# A three-helix minibinder on a bacterial carboxyltransferase domain

The surface this binder covered was a stretch of loops and strands on a bacterial carboxyltransferase domain-containing protein, with aromatic and aliphatic side chains set among charged ones. The binder was an 81-residue chain of three helices. Every structure and binding outcome here was computed, and none was measured.

Target sequence: MEVDLRRHERIRRLQAPVRGVSGHTSRVRVEPLGESALILRELPVPPPVAAAKLNEVPGVVEAYAAFDTVAVIVDGPVDEHSLVEAVSSSGILELSRRHAIPVLYDGEDLEEVAARVGLTREETIALHAREYECRAVGFCPGFAYLAPLASPLDGLPRRASPRARVAPGSVAMAAGMTAVYPLERPGGWWIIGRTPLVLVDEVEDYFPIRAGDIVRFQAIDEREYASRMGERLTGAGL

Starting binder sequence: MLEEFEDMSLEDLSDALLDLQDRFDKLKQNPDEEDEEELEKLLKELEKLLDKLSKLVAKGKSKPQQKFLIESYQVFEKMLK

In silico complex, binder last:
Amino acid sequence: MEVDLRRHERIRRLQAPVRGVSGHTSRVRVEPLGESALILRELPVPPPVAAAKLNEVPGVVEAYAAFDTVAVIVDGPVDEHSLVEAVSSSGILELSRRHAIPVLYDGEDLEEVAARVGLTREETIALHAREYECRAVGFCPGFAYLAPLASPLDGLPRRASPRARVAPGSVAMAAGMTAVYPLERPGGWWIIGRTPLVLVDEVEDYFPIRAGDIVRFQAIDEREYASRMGERLTGAGL
Amino acid sequence: MLEEFEDMSLEDLSDALLDLQDRFDKLKQNPDEEDEEELEKLLKELEKLLDKLSKLVAKGKSKPQQKFLIESYQVFEKMLK
């Protein structure tokens, strides 16, 4: 991170002063991500909102929000000023899409999680069965990182000994986040339950949960689990 | 290697990212010194994968893989901090 390199590569680092009463200056950072993408940091709006605005900018192929950043794929030269202006503009308010995911809380680790955080099994379920925001999707196709877990559930790091195979539909938590494993994969999160839903289909391009969506977990019993096996989420934002 | 990535399913790309994550997790569990350089090297490997895939998008393929890699890069970077 040498000063000269930053000056040459980020010629627009010194942005025009923000016009305002307080005199505050906002700086969105635009940095290269390989040769054909850019990543925007220190956004003045939530990343999913920034992504929606960036998708409208000429030269942007598509924008992807995750956690605190938005990445854009570009198909040619793009003026950094245009990107910064897009995410700094007011006026676009997108409604969050909402999903409900039924969970049978019979996971292998549920009792251990409860013990480690000082709760009963029932208290753990009640605290987990609530709303979360999807902060990102990645690592496993359709794996939605949902946050924040409420205290004290948020205090549990990943398991020291990950499992070689976690079944599809496994509901898990670690490091302040919760998720559903949409496909079989290795994993080190604590498994607290399972959902009967199908959450990914690569062939049909079915990836219903996106960054910015709201996901609520709802406790169900074994009878409901069996009756809903293989069900999909309905269209988001319906 | 580039041709191999072009033909990979999203599941195959996920397996590659899990390998990168496993290497990261092992470094974090046994912090031995040079871990920052190795972690930055892993990020650079991901950036190179993104570059290779972006060239294939111009041929009307690989957009789902490119999306997946870009999203996963942001997740990976967040986990490093």

Each variant was built on the baseline, the best design up to that point, and compared with it. Edits always refer to binder residues.

## Helix 3 and the adjoining helix 2

In silico, Q74R lowered affinity for the target. The binder's Q74, on helix 3, had hydrogen-bonded to the backbone of target Y64 and A71 while resting against A66 and A71. With arginine, no reliable binding pose emerged. A longer, charged side chain probably could not fit where the neutral amide had. The edit was dropped.

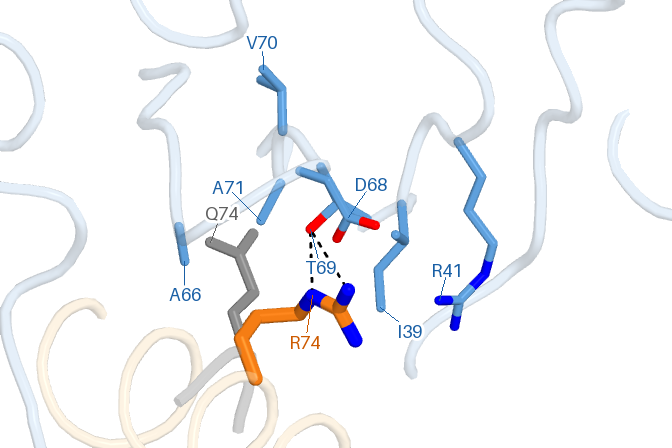
Q74R beside target A66, T69 and A71, with the old side chain in gray, the new one in orange and target residues in blue. Each close-up shows one of several predicted models, with close polar atoms joined by dashes; the description keeps to bonds found in a majority of the models.

E47L likely left the binder neither tighter nor looser than the baseline. On helix 2, the glutamate had only grazed target L33 and G34, and leucine just brushed L33. The position seemed too peripheral for a hydrophobic side chain to pay off, and the baseline stayed.

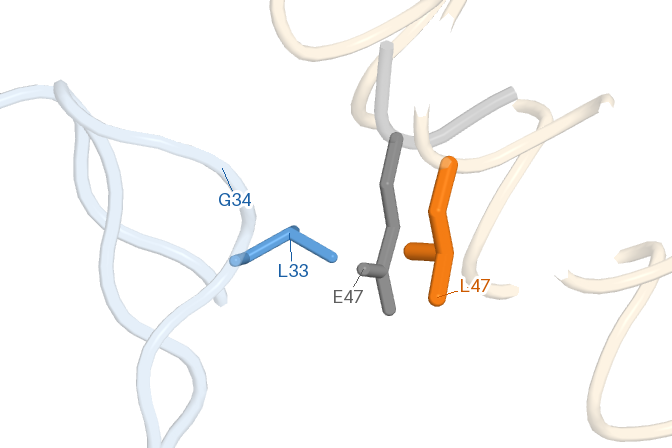
E47L near target L33 and G34.

Under I70N, Y73R, V75M and E77R together, predicted affinity fell sharply. These helix 3 positions had all been engaged: I70 against target Y64 and I73, Y73 against L33, V75 against F67, F139 and Y145, and E77 in a salt bridge with R41. The variant could not be placed with confidence and was discarded. Making nonpolar contacts polar and facing R41 with another positive charge were both plausible causes, but no single edit could be blamed.

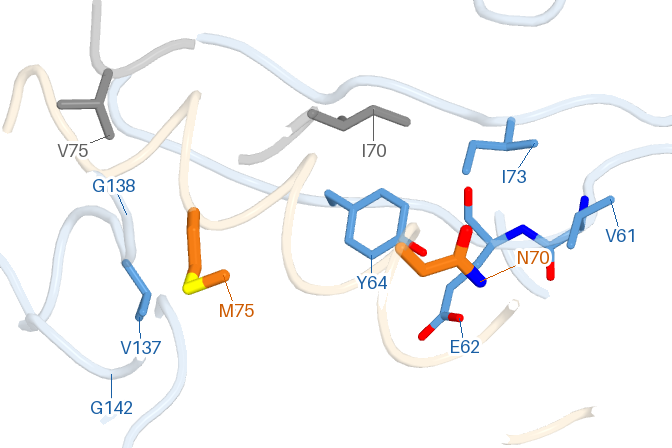
V75M and I70N laid onto the earlier design's pose, near target Y64, I73, V137 and G138.

## Helices 1 and 3 at the F139 loop

With L18M, D22N, F68L and K78N included, the binder was predicted to outbind the baseline. On helix 1, L18 had leaned on target R185, whereas methionine lay against F139. D22 had lacked a steady partner, and asparagine hydrogen-bonded to target R158.

On helix 3, L68 kept the phenylalanine's contacts with target G138, F139 and P141 but lost C140. N78 stayed against target F67 while giving up the lysine's salt bridge to D68. The pose shifted, and binder Q74 gained a hydrogen bond to the backbone of target T69. The credit could not be divided, and all four edits entered the new baseline.

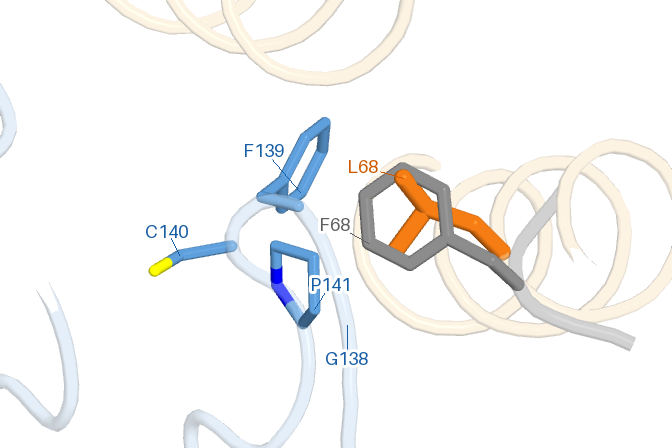
F68L against target G138, F139, C140 and P141.

## The flanking contacts

When L43E went in, the variant roughly matched the baseline in predicted binding. The helix 2 leucine had touched target I11, while glutamate found no lasting partner. The pose moved and binder Q29 reached target P157, which may have offset the loss. The edit was not kept.

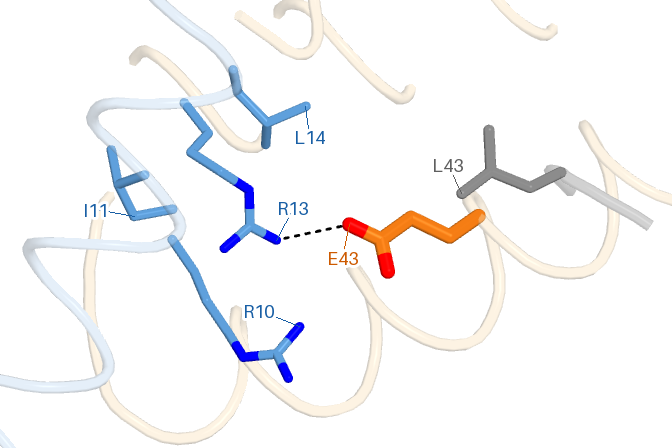
L43E near target R10, I11, R13 and L14.

The computed verdict on S54K, Y73W, V75L and N78H was that binding worsened. Binder position 54 moved from target E35 to L33, and tryptophan at 73 added I39 to the tyrosine's contact with L33. L75 still met target F67, F139 and Y145, and H78 still met F67.

However, the pose shifted, parting binder L10 from target P141 and binder L50 from L33. The larger side chains may have pushed the helices out of place, though none was tested alone. The baseline stood.

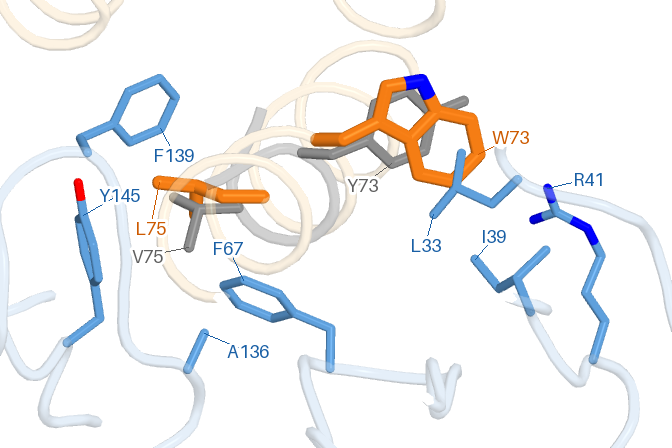
V75L and Y73W among target L33, I39, F67, F139 and Y145.

In silico, D25Y made no appreciable difference to affinity. On helix 1, the aspartate had both touched target R158 and formed a salt bridge with it. Tyrosine kept the contact without the charge pairing. An aromatic ring can lie favorably against arginine, which perhaps made this an even trade. D25 remained.

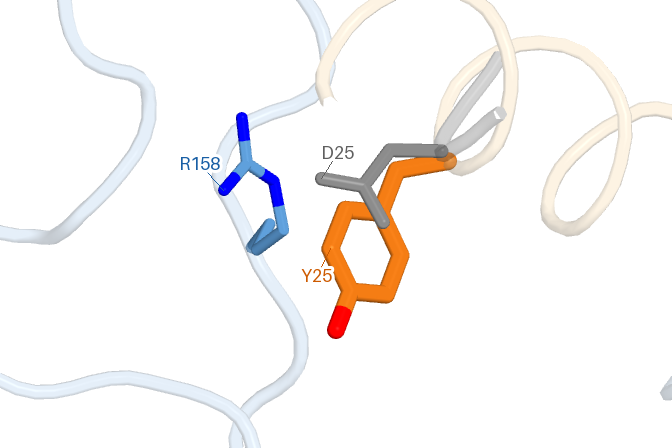
D25Y beside target R158.

L27F, D35E, E77R and N78R likely made a looser binder than the baseline. Previously unengaged, position 27 now only skimmed target R158, and binder loop position 35 stayed out of steady contact. R78 retained the asparagine's contact with target F67, but R77 lost the glutamate's salt bridge to R41.

In the shifted pose, binder S14 and L17 also lost their contacts with target F139. The charge reversal was a reasonable suspect, having appeared in an earlier weakened variant, but again it had company. The set was dropped.

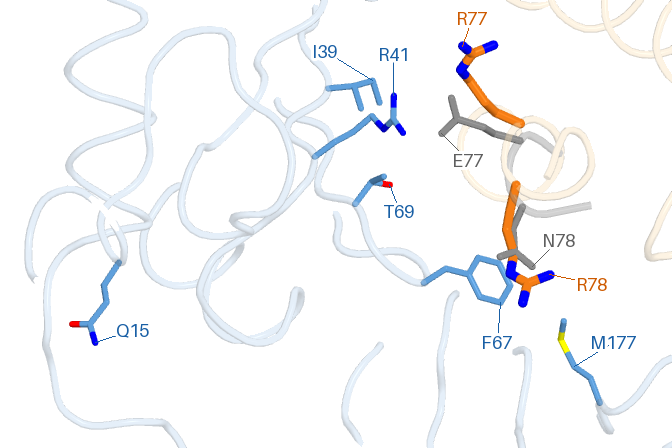
E77R and N78R near target R41, F67 and T69.

## Helix 3 and the loop leading into it

Under Q74W, computed affinity dropped steeply. In this baseline, the glutamine had hydrogen-bonded to target Y64 and T69, including their backbones, and nestled against A66 and A71. Tryptophan left the model without a dependable pose. Together with the arginine result, this suggested a tight site suited to a slim amide that can both donate and accept hydrogen bonds. Q74 stayed.

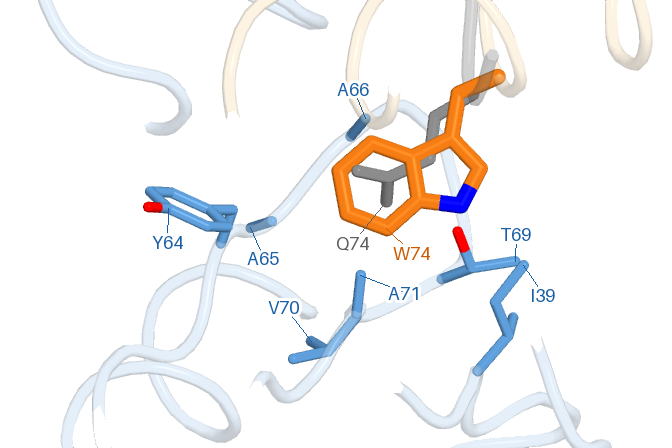
Q74W among target Y64, A66, T69 and A71.

With G60H included, the binder was expected to underperform the baseline. The glycine, in the loop before helix 3, had made a backbone hydrogen bond to target D75, and histidine held no steady contact. Glycine can adopt backbone angles that other residues resist, so the loop may have needed that freedom. The edit was rejected.

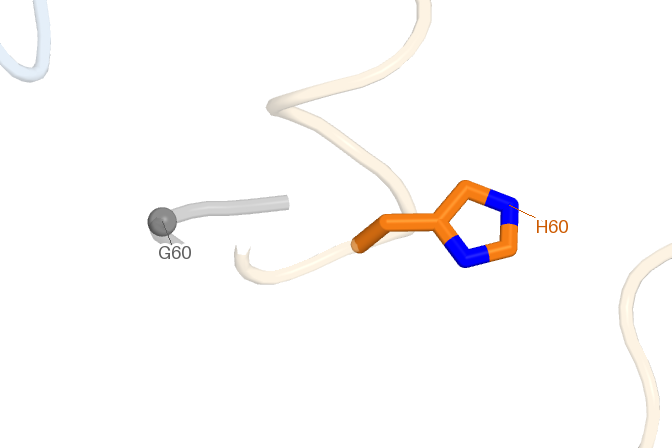
G60H, with the old binder laid onto the new pose and no target residue close enough to be drawn.

When K67M went in, the baseline remained the better predicted binder and was retained. The helix 3 lysine had lain against target Y64. Methionine kept that contact and added F207 as the pose shifted, so its contacts did not explain the decline. One possibility is that lysine's positive charge suited the nearby aromatic ring or acidic residues.

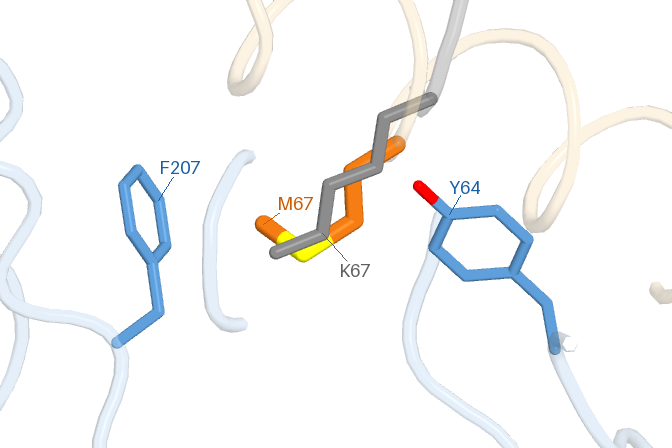
K67M beside target Y64 and F207.

For L50A, G60A, K67I and S72V, the computed verdict was far weaker binding. Binder L50 had touched target L33, G60 had bonded to D75, and K67 had rested on Y64. Binder S72 had lain against target F139 and hydrogen-bonded to its backbone. No trustworthy pose remained to show which contacts survived. Replacing G60 or K67 had each hurt alone, so either might have contributed. None of these edits carried forward.

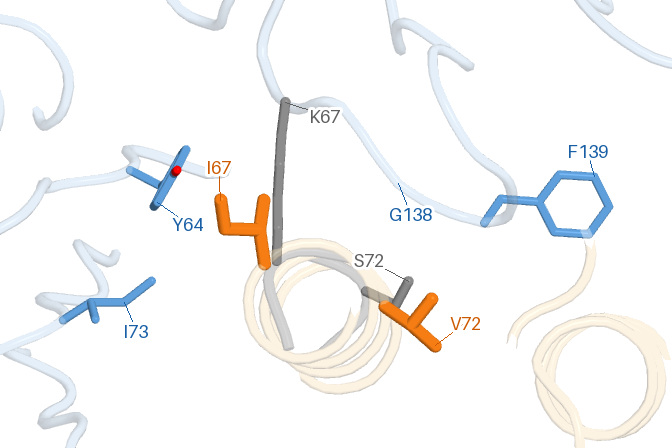
K67I and S72V near target Y64, I73, G138 and F139.

In silico, E40D, G60F, K61I and E77Y greatly lowered affinity. Binder E40 had been only lightly in touch with target R10 and L14, as had binder K61 with target V61. The firmer contacts at stake were the G60 bond to target D75 and the E77 salt bridge to R41. Their loss was a plausible cause, but the variant's placement was too uncertain to tell, and it was set aside.

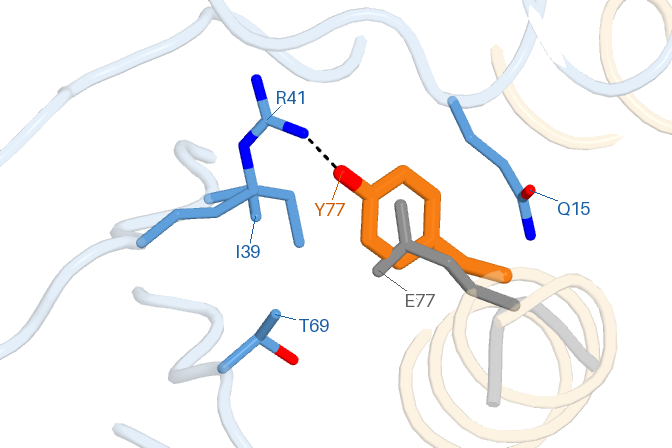
E77Y near target Q15, I39, R41 and T69.

## The F139 loop and its surroundings

S72Y likely made the binder tighter than the baseline. Like serine, the helix 3 tyrosine touched target F139 and hydrogen-bonded to its backbone. The differences lay elsewhere: the pose shifted, bringing binder M18 onto target P162 and G187, while binder Q21 moved from F139 to R158. The ring may have filled space beside the loop and reseated helix 1. This variant became the baseline.

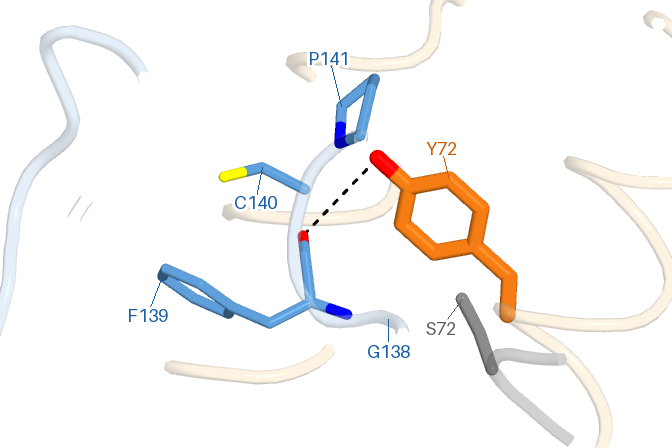
S72Y beside target G138, F139, C140 and P141.

Under M18Y, predicted affinity moved downward. The helix 1 methionine had fitted among target F139, P162, P186 and G187, whereas tyrosine reached only P162 and G187. A flexible side chain apparently followed this uneven surface better than a rigid ring, so M18 stayed.

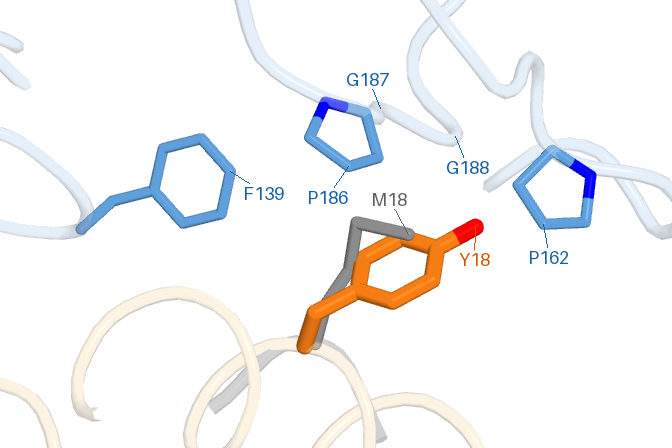
M18Y among target F139, P162, P186 and G187.

With P64Q included, the binder was predicted to outbind the baseline. Near the start of helix 3, the proline had scarcely reached target D205. Glutamine hydrogen-bonded to D205 and to the backbone of E202, and lay against F207. Its reach and polar tip probably turned a marginal position into a useful one, and the edit was kept.

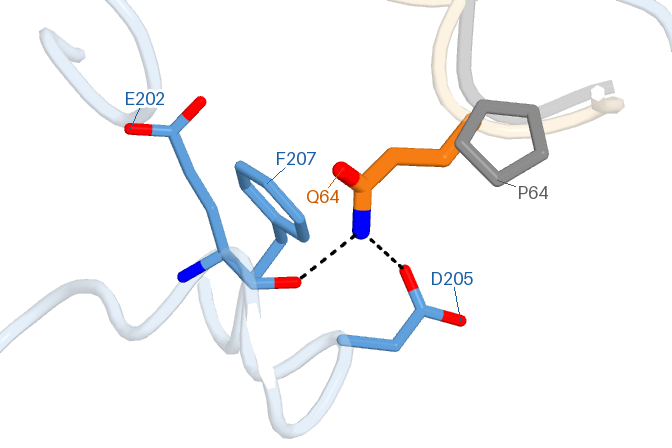
P64Q beside target E202, D205 and F207.

## What this target wants from a binder

The best design overall carried L18M, D22N, P64Q, F68L, S72Y and K78N. It was predicted to bind far better than the starting design, with a confidently modelled interface.

Final binder sequence: MLEEFEDMSLEDLSDALMDLQNRFDKLKQNPDEEDEEELEKLLKELEKLLDKLSKLVAKGKSKQQQKLLIEYYQVFENMLK

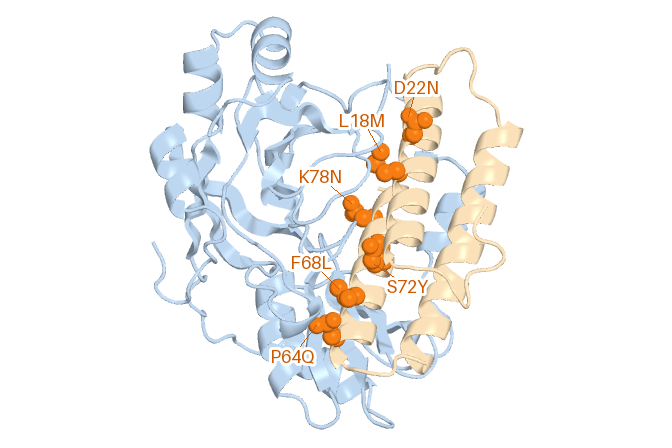
The final complex, with the target in pale blue, the binder in pale orange and side chains that differ from the start as orange spheres.

The predictions favored close coverage of the target's F139 loop from two sides. On helix 1, binder S14 bonded to the loop's backbone, while L17 and a flexible M18 supplied nonpolar contact. On helix 3, tyrosine at 72 was preferred to serine, with L68 and V75 alongside.

Along the rest of helix 3, the models favored glutamine at 74 for the target backbone around Y64, glutamine at 64 for target E202 and D205, and lysine at 67 against target Y64 and F207. Binder I70 and Y73 covered hydrophobic surface, and E77 paired with target R41, although edits to these were only tested in groups. Binder positions 25, 43 and 47 tolerated the substitutions tried, without predicted gain.

The predictions argued against large replacements at 74, tyrosine at 18, methionine at 67, giving up the glycine at 60 and, less certainly, removing the negative charge at 77. On this surface, they favored side chains whose shape and polarity matched a specific site over added bulk or hydrophobicity alone.